Substitutions in a minibinder against a bacterial pyridoxamine 5'-phosphate oxidase N-terminal domain-containing protein

The binder covers a patch of the target where a short stretch of strand meets helices and their neighboring loops. The surface mixes aliphatic side chains with polar and charged ones, and a helical minibinder of 81 residues lies across it.

Target sequence: MGSHNFKHVITDEADLRTVLGIPSQMAADKVIDHIDQHCAALIAKSPFLIIASADADGNMDVSPKGDPAGFVKVLDAKTLVIPDRKGNKRGDTFTNILKNPRVALIFLTPGYQETLRVSGTAKIVRDSDLLQSFAHHGTLPLFATVVNVEKALFHCAKCIIRSGLWEHTGVEGVPSLGTVLVDHAELDQTPEEVQRSLDESLVNNLY

Starting binder sequence: QELSIYQKIKLVELTYDAYQAVEEGDQERLEAIMDRIIDLGIDLETLLRNARDFGYPPSFIEAAAEAYRRVERRRRRRRRR

Here is the predicted structure of the unmutated complex.
């Protein structure tokens, strides 16, 4: 519990609805149970997604996934495949899926103001014919996350518009990763030394 | 028809490309795509079932079938030579 005591906490749906209102019938009904042609078209242009997972106790994790546009493959109207290549160091998502197969995805497509959200169940597979279908510059992924689609939803992302998310070209006044790692991992190196190592890894180990 | 993983992925991608060709009125591109689908060994029934499963409109499904059959006939003539 935080150190701040809030006086006006919304605690049930009825109270929430007095503030939020009631969704339109269109907003309530736009969830589908499969990947249709519109979903498939967006997935084919998407270079980036975030996958949400949880362990058996509901402790959540989110992980970014990115590769050239269309890296997530659609096998049929109920099945997506996300390749995982060498250099992906996030094991939390995969260990979560082993304990709790429920996942949610949000596809982000630079230049596009809508998002596609998909939920369902996942397995981690390494079938050779599947992995070979993802060969990239002669390199196979280590394994793939296969998602059985239960719900799909295009969602208007006013937040993308308000933030100008696709219009940002840089940022100032934020810490370098080198500085953050020195402080968080209590390293003996300088931030500059750590940053150089990180930069070299990007050059040498991207694939 | 039972497809390999590779055939499944390619069929989804090529069907999307075929739909764009129909929307743009590009018959040559549509037929080139059908030629590639035939090269993959994918039959017409499977192509059309896939398109229906993804919710493509009936007008596209009809145009795709016509183009597939035209290319198929053309390929048969070339094999007889």
């Amino acid at each position: 519990m935080g150190s701040h005591n809030f006086k006006h906490v919304i605690t049930d749906e009825a109270d929430l609805r007095t503030v939020l209102g009631i969704p339109s019938q269109m907003a309530a009904d736009k969830v589908i149970d499969h990947i249709d042609q519109h979903c498939a078209a967006l997935i084919a242009k998407s270079p980036f997604l975030i996958i949400a997972s949880a362990d058996a106790d509901g402790n959540m994790d989110v992980s970014p996934k990115g590769d050239p546009a269309g890296f997530v493959k659609v096998l049929d109207a109920k099945t997506l495949v996300i390749p995982d290549r060498k250099g992906n160091k996030r094991g939390d998502t995969f260990t979560n899926i082993l304990k709790n197969p429920r996942v949610a995805l949000i596809f982000l497509t630079p230049g596009y103001q809508e998002t596609l959200r998909v939920s369902g169940t996942a397995k981690i597979v390494r079938d050779s014919d599947l992995l070979q279908s993802f060969a990239h510059h002669g390199t196979l992924p280590l394994f793939a996350t296969v998602v059985n689609v239960e719900k799909a939803l295009f969602h208007c992302a006013k937040c993308i518009i308000r933030s100008g998310l696709w219009e940002h070209t840089g940022v100032e006044g934020v810490p370098s990763l080198g500085t953050v790692l020195v402080d968080h991992a209590e390293l003996d190196q300088t931030p500059e030394e750590v940053q150089r190592s990180l930069d070299e890894s990007l050059v040498n180990n991207l694939y | 028809q039972e497809l390999s993983i590779y055939q499944k992925i390619k069929l989804v991608e090529l069907t999307y490309d075929a739909y764009q060709a129909v929307e743009e009125g590009d018959q040559e591109r549509l037929e080139a795509i059908m030629d590639r689908i035939i090269d993959l060994g994918i039959d017409l029934e499977t192509l059309l079932r896939n398109a229906r499963d993804f919710g493509y409109p009936p007008s596209f499904i009809e145009a795709a079938a016509e183009a597939y059959r035209r290319v198929e006939r053309r390929r048969r003539r070339r094999r007889r030579r």

All structures and binding changes here are computed by a predictive model, and none is measured. Each design is built on the baseline, meaning the best design so far, and is compared with it. Substitutions are always in the binder.

1. The first design makes I9→V in helix 1, where the isoleucine rests against K73 and L75 of the target strand. The substitution is worth a look, because it is predicted to impair binding. Valine still meets target K73 but no longer reaches L75. It is one carbon smaller than isoleucine, and that carbon probably helps the helix cover the strand. The starting sequence remains the baseline.

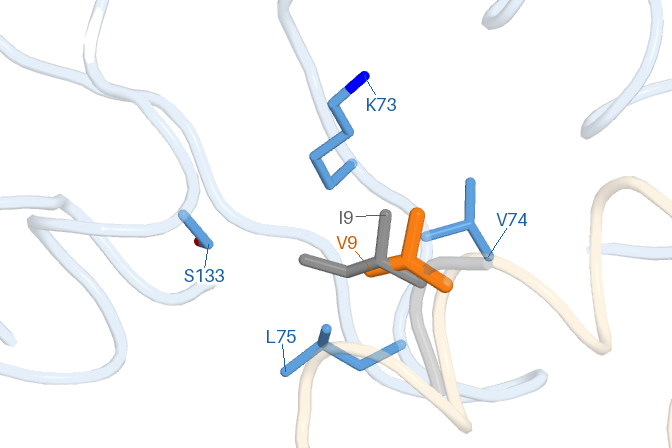
I9→V beside target K73, V74, L75 and S133, with the old side chain in gray, the new one in orange and target residues in blue. Only one of the repeated predictions is pictured each time, with dashes for its possible hydrogen bonds; the discussion ignores those that don't recur across predictions.

2. F54→P replaces a helix 3 phenylalanine that nestles among target I35, D36, A40, V74, D76 and A77 and shares a main-chain hydrogen bond with target Q37. Per the model, this probably lowers affinity sharply. No reliable bound arrangement emerges. Proline lacks both the large aromatic ring and a backbone NH, so it plausibly empties the pocket and distorts the helix at once. F54 stays.

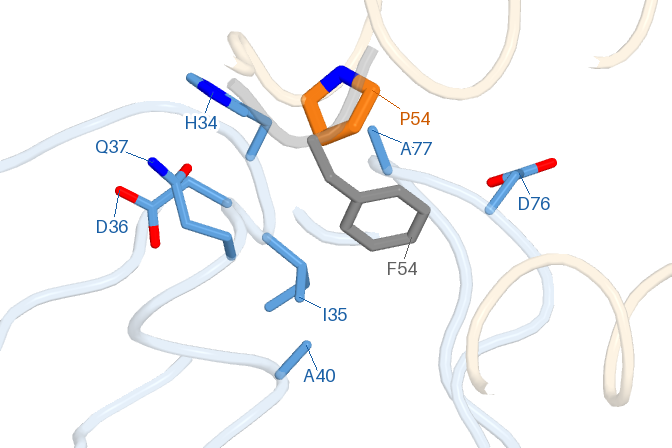
F54→P with target H34, I35, D36, Q37, A40, D76 and A77.

3. This design pairs I9→V with E13→R. Binder I9 touches target K73 and L75, while binder E13 forms a salt bridge with the same lysine. Carrying both, the binder is probably much weaker than the baseline. The model cannot place it on the target with confidence. Since I9→V alone does less harm, the arginine appears to add to the loss, likely by setting a positive charge against target K73. Neither substitution is kept.

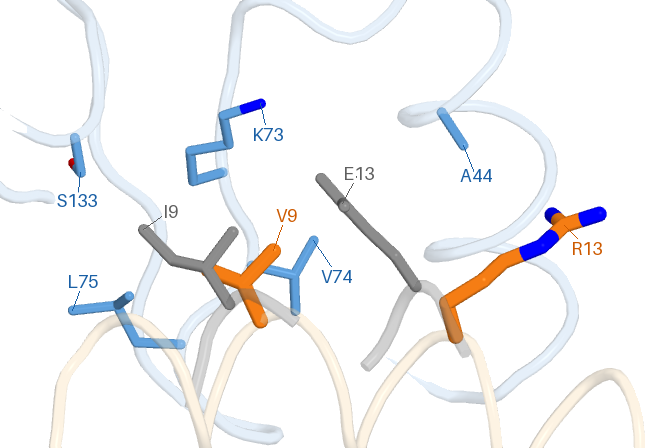
I9→V and E13→R near target A44, K73, V74, L75 and S133.

4. I9→S comes with E31→I, changing the isoleucine over target K73 and L75 and a helix 2 glutamate that has no lasting contact with the target. The pair is predicted to be unfavorable for binding. Serine only grazes target K73, V74 and L75, the salt bridge from binder E13 disappears, and binder I31 remains off the interface. A small polar residue seems a poor cover for the strand, although an indirect effect of E31→I cannot be excluded. The baseline stands.

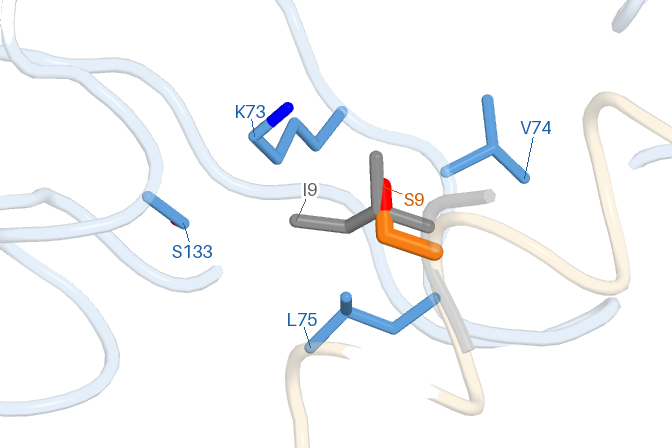
I9→S facing target K73, V74, L75 and S133.

5. Y19→A trims a helix 1 tyrosine that makes no consistent contact with the target. The predicted affinity conferred by this substitution exceeds that of the baseline. The alanine stays clear of the target too, but binder K8 now lies against target L75. Removing the ring may let helix 1 settle differently, though the contacts do not establish a cause. Y19→A enters the baseline.

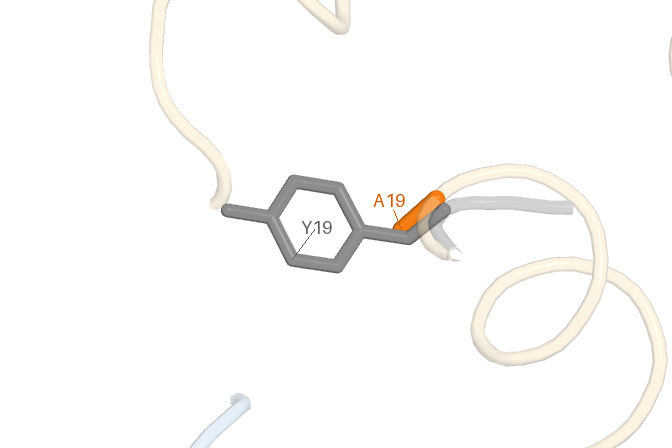
Y19→A, with no target residue near enough to be drawn.

6. Y16→V and L44→E are made together. Binder Y16, in helix 1, leans on target A41, whereas binder L44, in helix 3, has no regular partner on the target. The combination merits a look, as it improves modelled binding. The valine touches both A40 and A41 of the target, and the glutamate stays away from the interface. Alanines offer a low, nonpolar surface that a compact side chain may fit more closely than tyrosine does, but the gain cannot be assigned to either substitution alone. Both are carried forward.

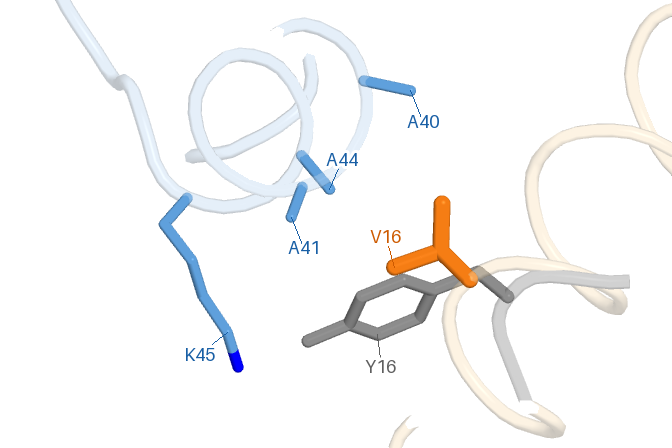
Y16→V beside target A40, A41, A44 and K45.

7. G55→S alters the loop after helix 3, where the glycine backbone makes a hydrogen bond to target Q37. According to the model, the substitution probably boosts affinity. The serine bonds to target H34, and the earlier bond to Q37 is no longer seen. A small hydroxyl side chain suits this polar edge of the site, and replacing glycine may also make the loop less flexible. The baseline now includes S55.

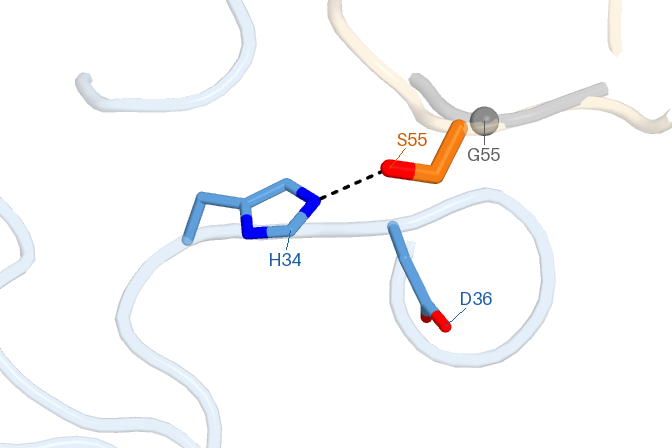
G55→S near target H34 and D36.

8. Y56→K changes the next loop residue, a tyrosine that lies against target Q37. With lysine here, the binder is expected to be weaker than the baseline. The lysine still touches target Q37, so the contacts alone do not account for the loss. A flexible, charged chain may simply cover the glutamine less well than a flat ring does. Y56 is retained.

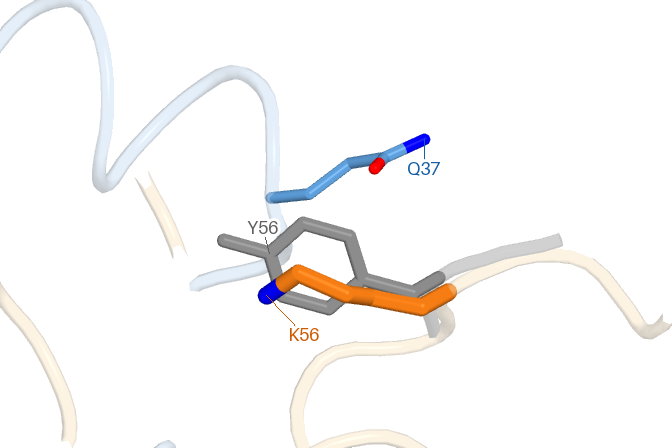
Y56→K against target Q37.

9. I5→V and F54→M change the helix 1 isoleucine that touches target L130 and the phenylalanine that fills the pocket between target I35 and A77. Together they are about neutral for predicted binding. The valine meets target D129 as well as L130. The methionine keeps target I35, D36, A77 and the main-chain bond to Q37, but gives up A40, V74 and D76. A flexible hydrophobic residue may be an adequate filler, or the two effects may offset each other. The baseline is unchanged.

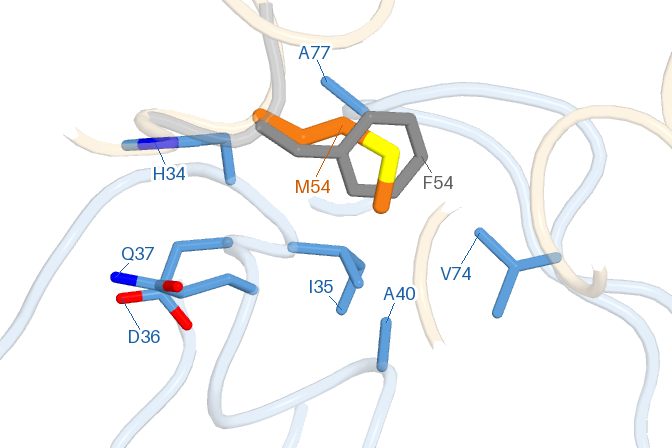
F54→M among target H34, I35, D36, Q37, A40, V74 and A77.

10. V16→I and Y56→W enlarge the valine over target A40 and A41 and the tyrosine beside target Q37. The computed affinity of this design trails that of the baseline. The isoleucine touches only target A40, the tryptophan stays on target Q37, and binder S55 gains a backbone hydrogen bond to that glutamine. The extra bulk may fit poorly at either position, and this design alone cannot say which. Both substitutions are dropped.

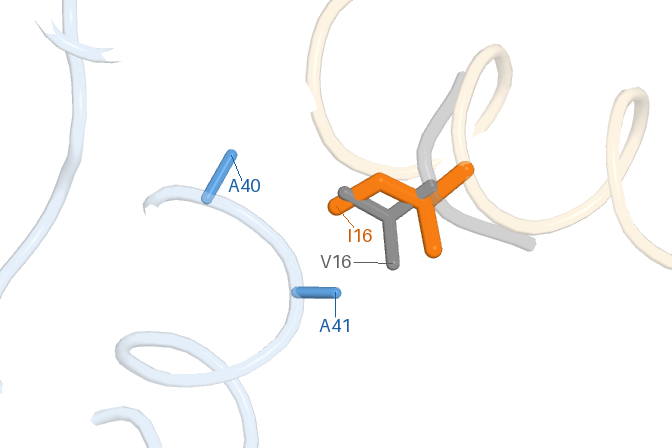
V16→I over target A40 and A41.

11. K8→F and I9→S replace neighbors in helix 1, the lysine lying on target L75 and the isoleucine on target K73 and L75. The pair deserves attention, since it is predicted to impair binding severely. The phenylalanine merely brushes target V74 and L75, and the serine makes only glancing contact with the strand. The helix has probably lost its close fit there, and the added ring does not restore it. How much of the loss belongs to K8→F is uncertain. K8 and I9 remain.

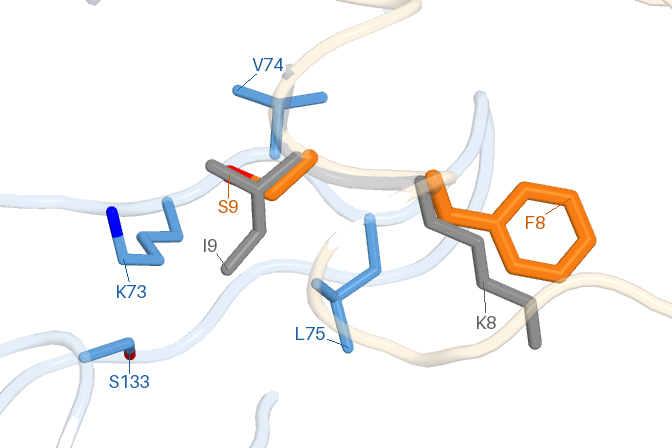
K8→F and I9→S opposite target K73, V74, L75 and S133.

12. V16→I is now made alone, at the valine that spans target A40 and A41. By the model's estimate, it probably leaves affinity much as it was. The isoleucine again touches target A40 without A41, so the position seems to accept either branched side chain. This points to Y56→W as the likely source of the loss in design 10, perhaps because the larger ring sits less well by target Q37. The baseline keeps V16.

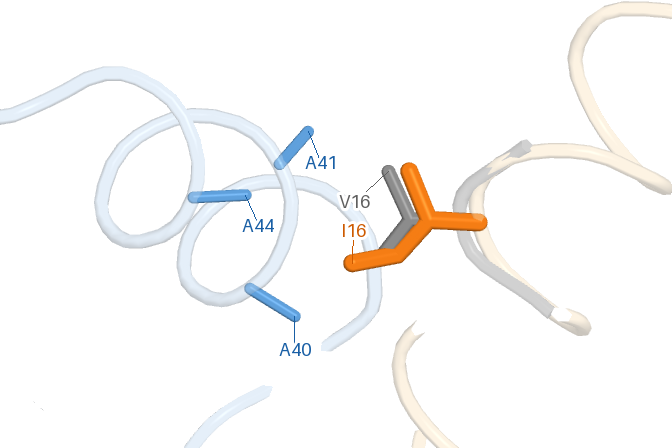
V16→I with target A40, A41 and A44.

13. I5→F puts an aromatic ring in place of the isoleucine that meets target L130. Carrying it, the binder is predicted to be about as strong as the baseline. The phenylalanine reaches target L75 and D129 in addition to L130, yet the wider contact brings no clear benefit. The position probably lies at a forgiving rim of the interface, consistent with the valine in design 9. I5 stays.

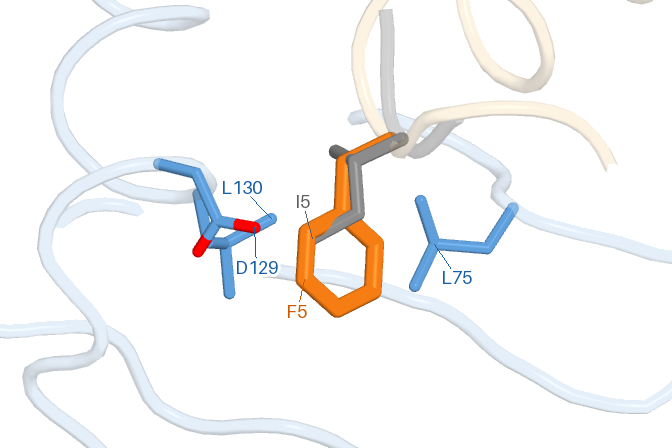
I5→F beside target L75, D129 and L130.

14. D53→Y and F54→Y change adjacent residues of helix 3. The aspartate lightly touches target H34, I35 and A77, and the phenylalanine occupies the pocket next to it. In the model, the pair is strongly unfavorable for binding. Binder Y53 rests on target A77. Binder Y54 keeps most of the pocket contacts and adds a hydrogen bond to the backbone of target A77, but loses target A40. The bond from binder S55 to target H34 also goes, suggesting that the two tyrosines displace the loop. Neither is adopted.

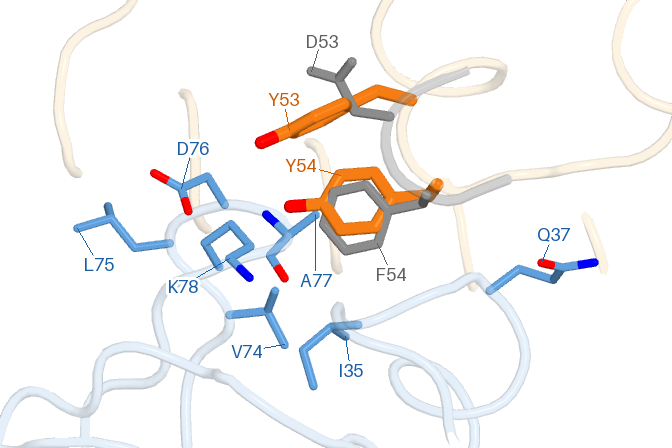
D53→Y and F54→Y with target I35, Q37, V74, L75, D76, A77 and K78.

15. F54→Y by itself adds only a hydroxyl to the ring held among target I35, D36, A40, V74, D76 and A77. The expected affinity falls short of the baseline's. The tyrosine forms hydrogen bonds to the backbone of target D76 and A77, but it leaves target A40, and binder K8 comes away from target L75. Burying a hydroxyl costs its bonds to water and demands room, which the new bonds may not repay. The loss is smaller than in design 14, so D53→Y probably does further harm there. F54 is kept.

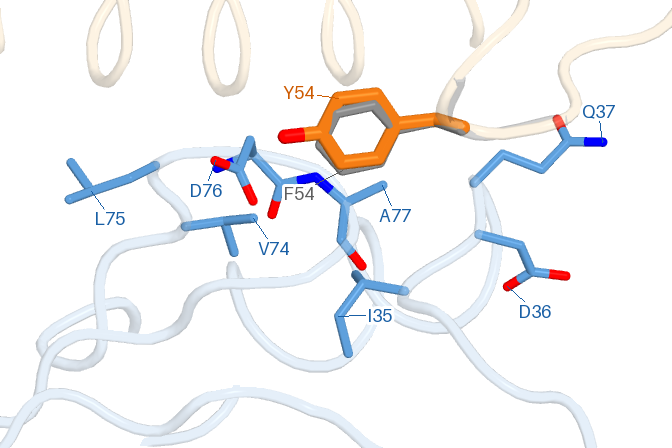
F54→Y among target I35, D36, Q37, V74, L75, D76 and A77.

16. E66→R reverses the charge of a helix 4 residue that has no persistent contact with the target. It is worth noting because it hardly moves predicted binding. The arginine is equally uninvolved, and charge this far from the partner presumably matters little. The baseline keeps E66.

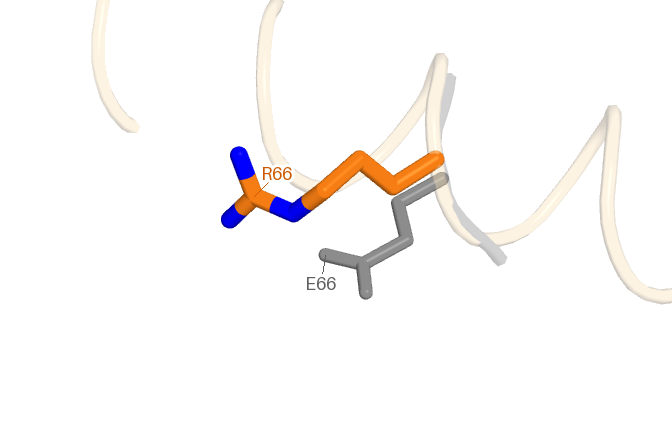
E66→R, with no target residue close enough to appear.

The best design overall is design 7, which carries Y16→V, Y19→A, L44→E and G55→S. Its interface is modelled with confidence, and its predicted binding is far better than that of the starting binder.

Final binder sequence: QELSIYQKIKLVELTVDAAQAVEEGDQERLEAIMDRIIDLGIDEETLLRNARDFSYPPSFIEAAAEAYRRVERRRRRRRRR

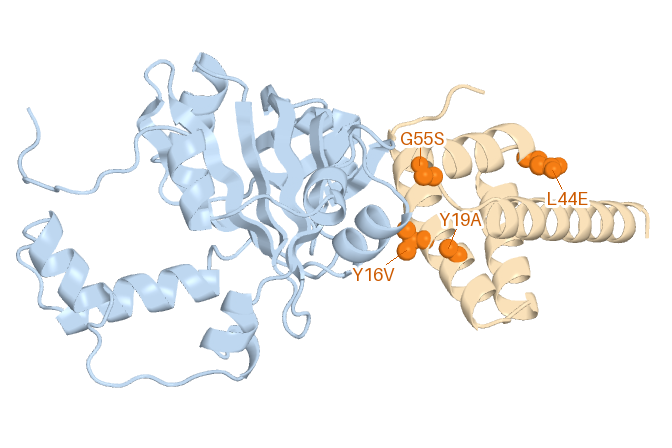
The whole final complex, with the target in pale blue, the binder in pale orange and the side chains that differ from the start as orange spheres.

The predictions favor a binder that fills the pocket formed by target I35, D36, A40, V74, D76 and A77 with a hydrophobic side chain at position 54, while keeping the main-chain bond to target Q37. Phenylalanine serves well, and methionine appears tolerable in the one pairing tried. In the adjoining loop, they favor serine at binder position 55 for target H34 and tyrosine at 56 for target Q37.

Along the target strand, the preferred arrangement has binder I9 over target K73 and L75, an acidic residue at 13 paired with target K73, and binder K8 and V12 against target L75 and V74. Valine or isoleucine at binder position 16 suits the target's alanine surface, and position 5 accepts hydrophobic residues of varied size. Away from the interface, alanine is favored over tyrosine at binder position 19, while E44 is supported only in company with V16.

In the binder, the predictions argue against proline or tyrosine at 54, a smaller residue at 9 and lysine at 56, and less directly against arginine at 13, tyrosine at 53 and tryptophan at 56. On this surface, an added hydrogen bond or a wider contact does not by itself bring better predicted binding.